The target is a bacterial NH(3)-dependent NAD(+) synthetase.

Target sequence: MSDLEAKFRLLRDVVGSYGRVLVAFSGGVDSSFVLRVARDVLGPDVVALTVRSPAVPDYDYQAALRLTQSLGVEHIIVEADETTIPEYAANPVNRCYFCKRHLFELCATEARRRDIQVIADGANVDDLGDYRPGLEAATERAVRHPLIEAGLRKADIRELSRRLGLESWDKPASPCLSSRFPYGTRITHEALARVAKAEGLLHWLGFRECRVRYHEQLARIEVAPTDLPRLLDPEVRSRVIAELRSLGFLYVTVDLQGFRSGSLNESLTTKQGS

Starting minibinder sequence: MKDFQLFAEKNGKDQVVASYDGEKKELKVFLDDDPFNPKDYKVYKVPDSSEEKFKLLDEIRKELGLI

Folding the sequences together gives this model.
Amino acid sequence: MSDLEAKFRLLRDVVGSYGRVLVAFSGGVDSSFVLRVARDVLGPDVVALTVRSPAVPDYDYQAALRLTQSLGVEHIIVEADETTIPEYAANPVNRCYFCKRHLFELCATEARRRDIQVIADGANVDDLGDYRPGLEAATERAVRHPLIEAGLRKADIRELSRRLGLESWDKPASPCLSSRFPYGTRITHEALARVAKAEGLLHWLGFRECRVRYHEQLARIEVAPTDLPRLLDPEVRSRVIAELRSLGFLYVTVDLQGFRSGSLNESLTTKQGS
Amino acid sequence: MKDFQLFAEKNGKDQVVASYDGEKKELKVFLDDDPFNPKDYKVYKVPDSSEEKFKLLDEIRKELGLI
Repeated sequence: MSDLEAKFRLLRDVVGSYGRVLVAFSGGVDSSFVLRVARDVLGPDVVALTVRSPAVPDYDYQAALRLTQSLGVEHIIVEADETTIPEYAANPVNRCYFCKRHLFELCATEARRRDIQVIADGANVDDLGDYRPGLEAATERAVRHPLIEAGLRKADIRELSRRLGLESWDKPASPCLSSRFPYGTRITHEALARVAKAEGLLHWLGFRECRVRYHEQLARIEVAPTDLPRLLDPEVRSRVIAELRSLGFLYVTVDLQGFRSGSLNESLTTKQGS
Repeated sequence: MKDFQLFAEKNGKDQVVASYDGEKKELKVFLDDDPFNPKDYKVYKVPDSSEEKFKLLDEIRKELGLI
């Protein structure tokens, strides 16, 4: 039995032990895989909960709806606005704690209403870095992490998802829009909407990997370095400038380093505190 | 091209106004105010060129009453 097959078998055993489960379901790779496995193992004893919020890009939402519809899983959708949470809106380095705390409070409320004893999320072994504010919030609500419990890393999850035929198997990571804000910069509903609209335009233009980093009046555009010439084409450049200025940015700029993982955290001098 | 969405202010509220399906290479533009259960929508094939994309974006905005 391969290591991957052993992990998958253990995952099914862990999920099977839950009886009935509410899955915190974002439509991303990890949570989609958890939901699929939970449905395969527990049959009708699975409920999915998705929070719609201005801080979460909706890229995954339509895929999430397709998955729950195809699986016949009850799908609870709760609207929430994290910018009304003062500790979150201050954008501290641990803002994910406050976001996840709110998520799991909503999950707990719905689980209680349905007499469901187990809440599970999509956290995986690669999420076990030194800085884990989201996992701290999960611990406070006794949220289960079946992927961590079975020892799965992101690569394992993608390969098993591919074998199961999940659309999500090759999706890139989709961090929330708060990651476009330097720590300490206040996150408002209007600013999140501005970033979402700007990124939507870039996606429409075919920039697969892009971010619009929020610096108040200044937009700092990150695209794949190989896409820089296309972004700077005069027709594209002129329209992008006009569109982002109409959203309220005064300065429209390009990050010459381009799109890169961890760009937000480059301002930190050491490992992030917990 | 991967799934993505377009956002706009509509009826005083920022909302999803279109959703692109990367498998079908189709953009679904929501004509009603219910993007979660849309009953009235148009489907567009996304053009390849930037010029055609800008023209189509303007057409979509006119269709939605945004310009």

All structures and effects described here are computed predictions, and none has been confirmed by experiment.

Problem: What does Q5H, in the binder's first strand, do to the starting design?

Solution: Q5H is predicted to improve binding. Gln5 only packs against target Asp58, whereas histidine keeps that contact and adds a hydrogen bond to the same residue's backbone. That bond probably outweighs a lost contact between binder Lys2 and target Pro172. This variant becomes the parent sequence, the best design so far and the basis for further mutations.

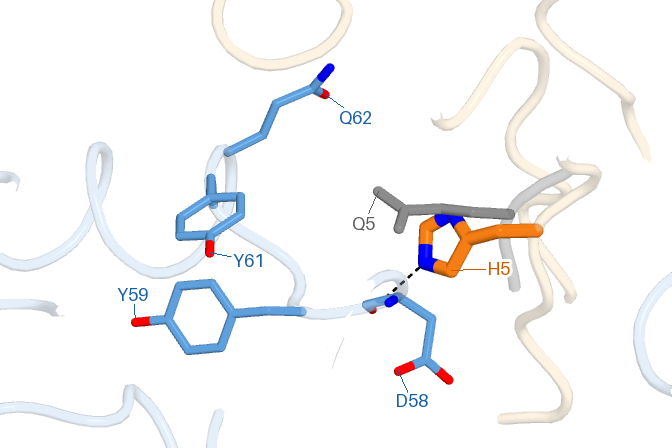
Q5H beside target Asp58, Tyr59, Tyr61 and Gln62, with the old side chain in gray, the new one in orange and target residues in blue. Here and below, any dashes link polar atoms that lie close in one sampled model; the discussion ignores those that don't recur across predictions.

Problem: What happens with F7Q in the first strand and V46A in a loop?

Solution: The predicted effect is positive, and both mutations join the parent sequence. Phe7 lies against target Pro57, Asp58, Ala196 and Lys197, while glutamine touches only Lys197. Ala46 meets target Trp204 just as valine did.

Nearby, binder His5 trades its earlier hydrogen bond for two: one to the backbone of target Pro57, and one from its own backbone to target Asp58. Binder Lys2 gains target His203, and Leu6 loses Trp204. Removing the bulky ring may let the strand settle better, but neither mutation can be credited alone.

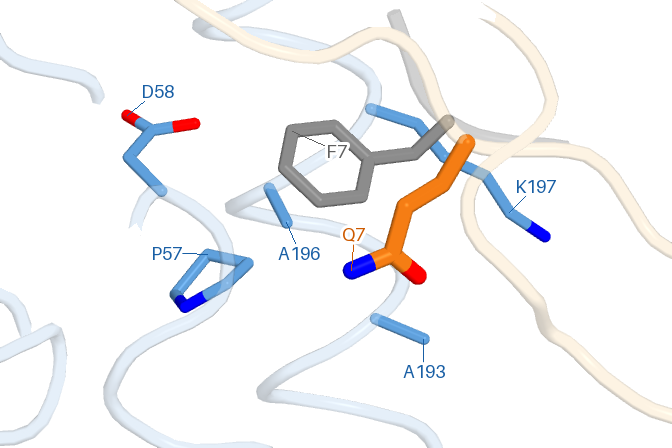
F7Q with target Pro57, Asp58, Ala193, Ala196 and Lys197.

Problem: How does the binder respond to Y20I in its second strand, together with F36Y in a loop?

Solution: This variant ranks far lower than the parent sequence and is dropped. Ile20 still touches target Trp204, and Tyr36 adds target Leu65 to the contacts phenylalanine made with Arg52 and Tyr61. However, three binder residues lose links to the target: Lys2 to His203, Phe4 to Trp204 and His5 to Pro57. The first strand may be less well seated, though either mutation could be responsible.

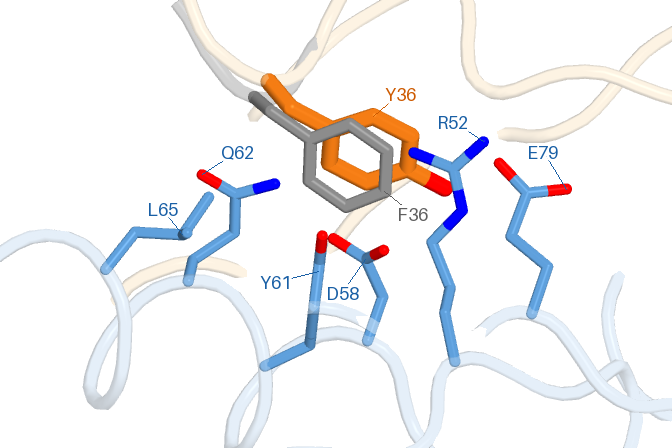
F36Y with target Arg52, Asp58, Tyr61, Gln62, Leu65 and Glu79.

Problem: Does I60V, in the binder's helix, make a difference?

Solution: It is predicted to be harmless, with no real gain, so the parent sequence stays. Neither side chain makes lasting contact with the target, which probably explains why one carbon fewer matters so little.

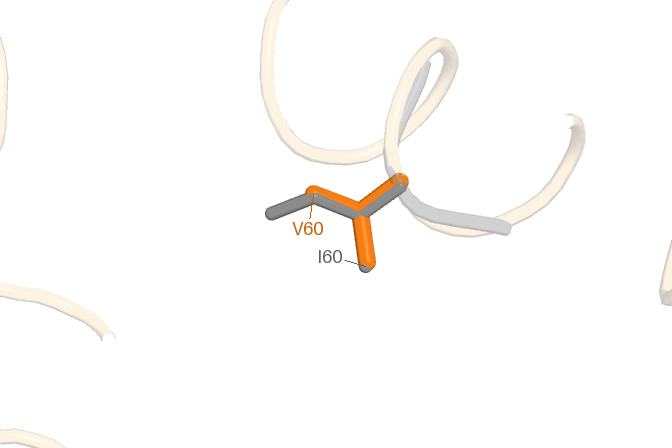
I60V, with no target residue near enough to be drawn.

Problem: What comes of pairing D3I, in the N-terminal loop, with L27H, in the third strand?

Solution: The pair is predicted to impair binding severely and is not kept. Asp3 has no steady partner, and isoleucine only grazes target Tyr59. His27 stays against target Trp204, but puts a polar ring where leucine offered a hydrophobic surface.

The whole binder shifts. Its Leu6 reaches Trp204 and its Phe36 reaches target Asp58 and Gln62, while the Lys2–His203, Phe4–Trp204 and His5–Pro57 links disappear. This variant cannot separate the two mutations' roles.

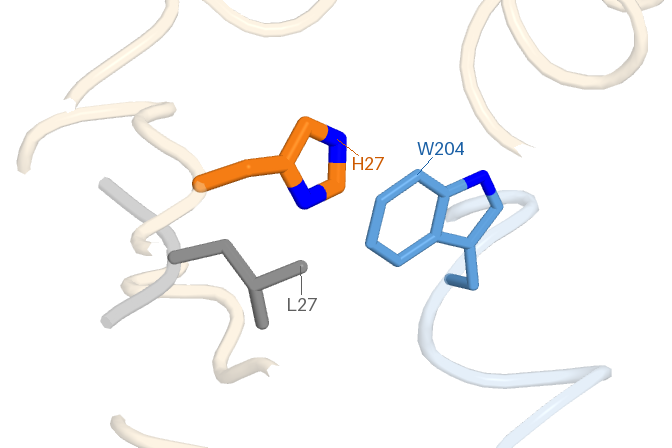
L27H beside target Trp204.

Problem: How do the loop mutation P35A and the helix mutation R61F fare together?

Solution: They are predicted to destabilize the complex, so both are discarded. Pro35 barely reaches target Gln62, while alanine hydrogen-bonds to it through the backbone NH that proline lacks. Binder Phe36 also picks up target Ile77.

Binder Arg61, although close to the like charge of target Arg239, forms a salt bridge with target Glu243. Phenylalanine makes no steady contact. The lost bridge is a plausible cost, as is a floppier loop without proline.

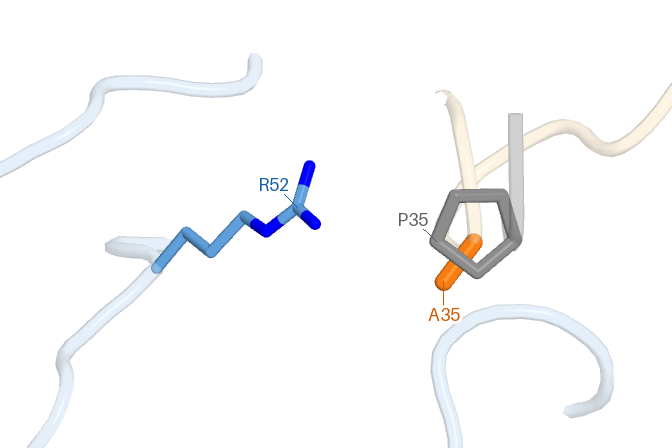
P35A with target Arg52.

Problem: What is the effect of F4Y, which adds a hydroxyl in the first strand?

Solution: The predicted effect is strongly negative, and Phe4 stays. Phenylalanine packs against target His203 and Trp204, but tyrosine retains only His203. Binder His5 gives up its hydrogen bonds with target Pro57 and Asp58 for one to the backbone of Tyr59, and Lys2 loses His203. The hydroxyl seems to fit poorly here, disturbing the neighboring residues.

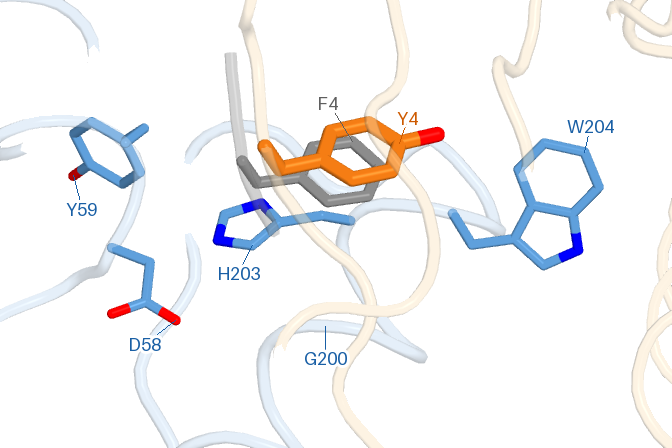
F4Y with target Asp58, Tyr59, Gly200, His203 and Trp204.

Problem: What does D3I do by itself?

Solution: The variant ranks about level with the parent sequence and is not adopted. Unlike aspartate, Ile3 finds a partner, target Asp60. Binder Lys2 trades target His203 for a hydrogen bond to Ser174, and Tyr20 picks up His203. Binder Phe4 loses target Trp204 and Phe54 loses Val236, so those individual contacts appear dispensable. The result points to L27H, alone or in combination, as the trouble in the earlier pair.

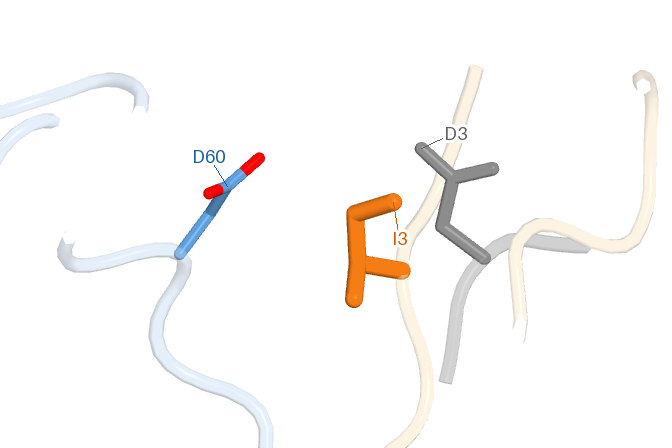
D3I beside target Asp60.

Problem: How does S50D, in the binder's helix, affect the complex?

Solution: No real change in binding is predicted, so Ser50 remains. Serine only brushes target Val236, while aspartate packs against it and forms a salt bridge with target Arg230. The bridge may merely repay the cost of taking the charged groups partly out of water.

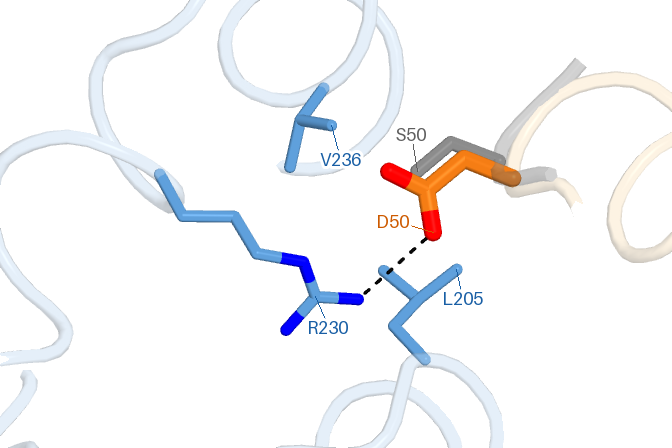
S50D with target Leu205, Arg230 and Val236.

Problem: What if F4Y and F36Y are combined?

Solution: The combination is predicted to be very harmful and is rejected. Tyr36 keeps target Arg52 and Tyr61, adds Gln62 and Leu65, and hydrogen-bonds to target Asp58. Yet Tyr4 again misses target Trp204, and binder His5 loses both original hydrogen bonds, forming a different one to Asp58. F4Y alone already causes a large drop, so F36Y need not be harmful, but its extra contacts bring no rescue.

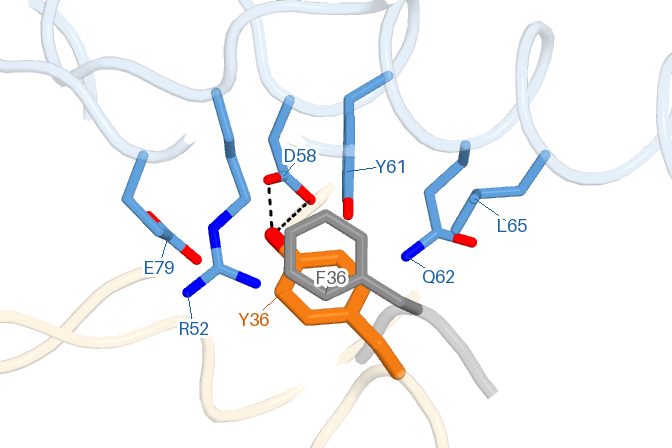
F36Y with target Arg52, Asp58, Tyr61, Gln62, Leu65 and Glu79.

Problem: What follows from F54H in the binder's helix?

Solution: F54H ranks far lower and is set aside. Phe54 rests against target Leu205, Val236 and Arg239. With histidine, the binder cannot be placed reliably, so there are no new contacts to interpret. This largely hydrophobic patch probably needs a large nonpolar side chain.

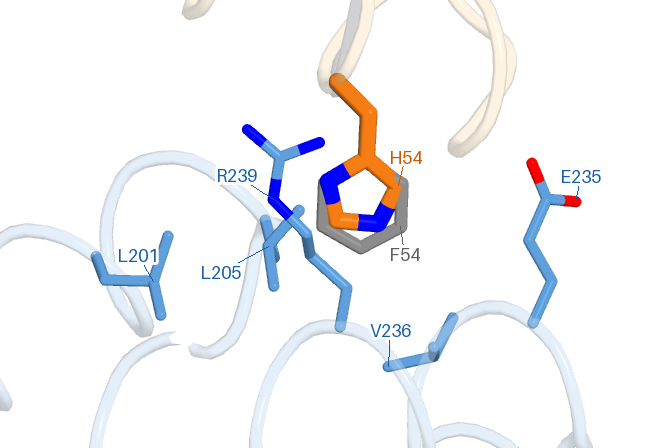
F54H with target Leu201, Leu205, Glu235, Val236 and Arg239.

Problem: How does L27H behave alongside S50D?

Solution: The predicted effect is negative, and the parent sequence stands. Asp50 again gains target Arg230 and Val236, and His27 touches Trp204 as leucine did. Binder Asp3 forms a salt bridge with target Arg66, but His5 loses both hydrogen bonds and Lys2 leaves target His203. Since S50D alone is neutral, L27H is the likelier cause.

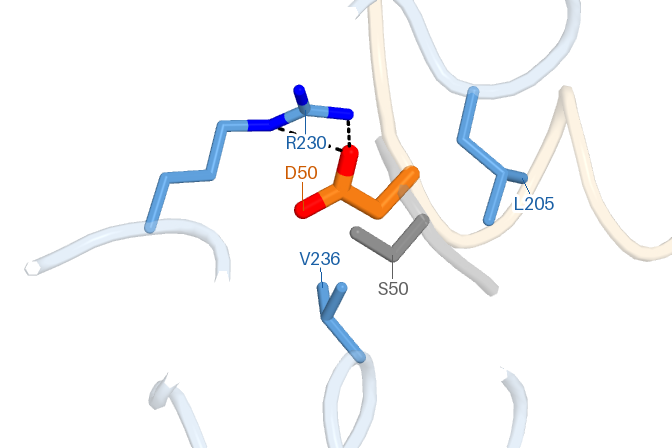
S50D with target Leu205, Arg230 and Val236.

Problem: And what does L27H do alone?

Solution: It is predicted to impair binding, so Leu27 is retained. Histidine still meets target Trp204, and binder Leu6 and Ile60 join it there, but His5 again loses both hydrogen bonds. All three His27 variants rank lower, suggesting that leucine's hydrophobic packing suits this tryptophan better and helps position the binder's strands.

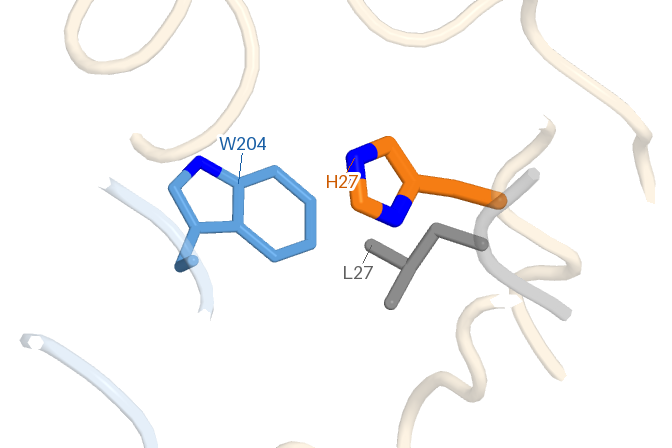
L27H beside target Trp204.

Problem: What does K2L change near the binder's N-terminus?

Solution: Its predicted effect is neutral, and it is not carried forward. Lys2 packs against target His203; leucine does the same and also reaches target Arg208. Binder Pro38 gains target Gln62. These contacts bring no evident benefit, and the lysine's charge seems unnecessary.

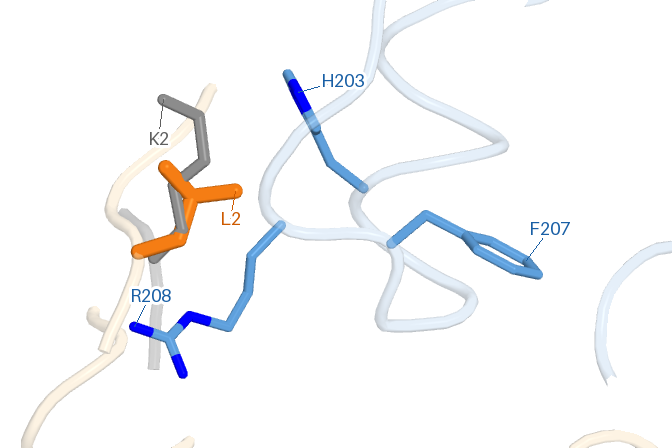
K2L with target His203, Phe207 and Arg208.

Problem: What is the result of Q7Y in the first strand plus F54E in the helix?

Solution: The variant is predicted to destabilize the complex greatly and is dropped. In the parent sequence, Gln7 touches target Lys197, and Phe54 covers Leu205, Val236 and Arg239. No trustworthy binding arrangement emerges for the variant. A charge on that hydrophobic patch is a likely problem, in line with F54H, but the return of a bulky ring at position 7 may contribute.

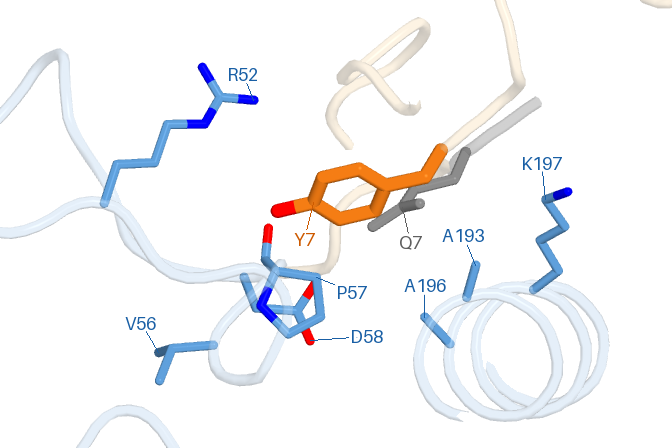
Q7Y laid onto the parent sequence's pose, with target Arg52, Pro57, Asp58, Ala196 and Lys197 among the residues drawn.

The best design overall carries Q5H, F7Q and V46A. It ranks far higher than the starting design, and its interface is predicted with confidence.

Final sequence: MKDFHLQAEKNGKDQVVASYDGEKKELKVFLDDDPFNPKDYKVYKAPDSSEEKFKLLDEIRKELGLI

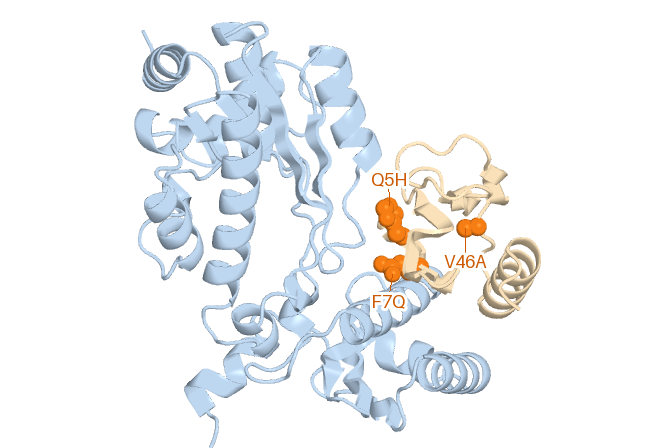
The final complex, with the target in pale blue, the binder in pale orange and the side chains that differ from the start as orange spheres.

The predictions favor a binder that surrounds target Trp204 with hydrophobic and aromatic side chains. Here these are Phe4, Tyr20, Leu27, Ala46, Pro47, Leu56 and Leu57, with Lys53 adding hydrogen bonds. They also favor a large nonpolar residue at binder position 54, against target Leu205 and Val236. Tyrosine at 4, histidine at 27 and polar replacements at 54 are best avoided.

Along the target's Pro57–Asp58 loop, the models prefer histidine at binder position 5, whose bond to Pro57 is missing in most lower-ranking variants. Gln7 and Ala46 are favored as a pair. Binder Phe36 covers target Arg52 and Tyr61, and salt bridges join binder Asp14, Asp58 and Arg61 to target Lys197, Arg239 and Glu243, respectively, though their individual worth is untested. Binder positions 2, 3, 50 and 60 tolerate the single mutations tried, and extra contacts there bring no predicted gain.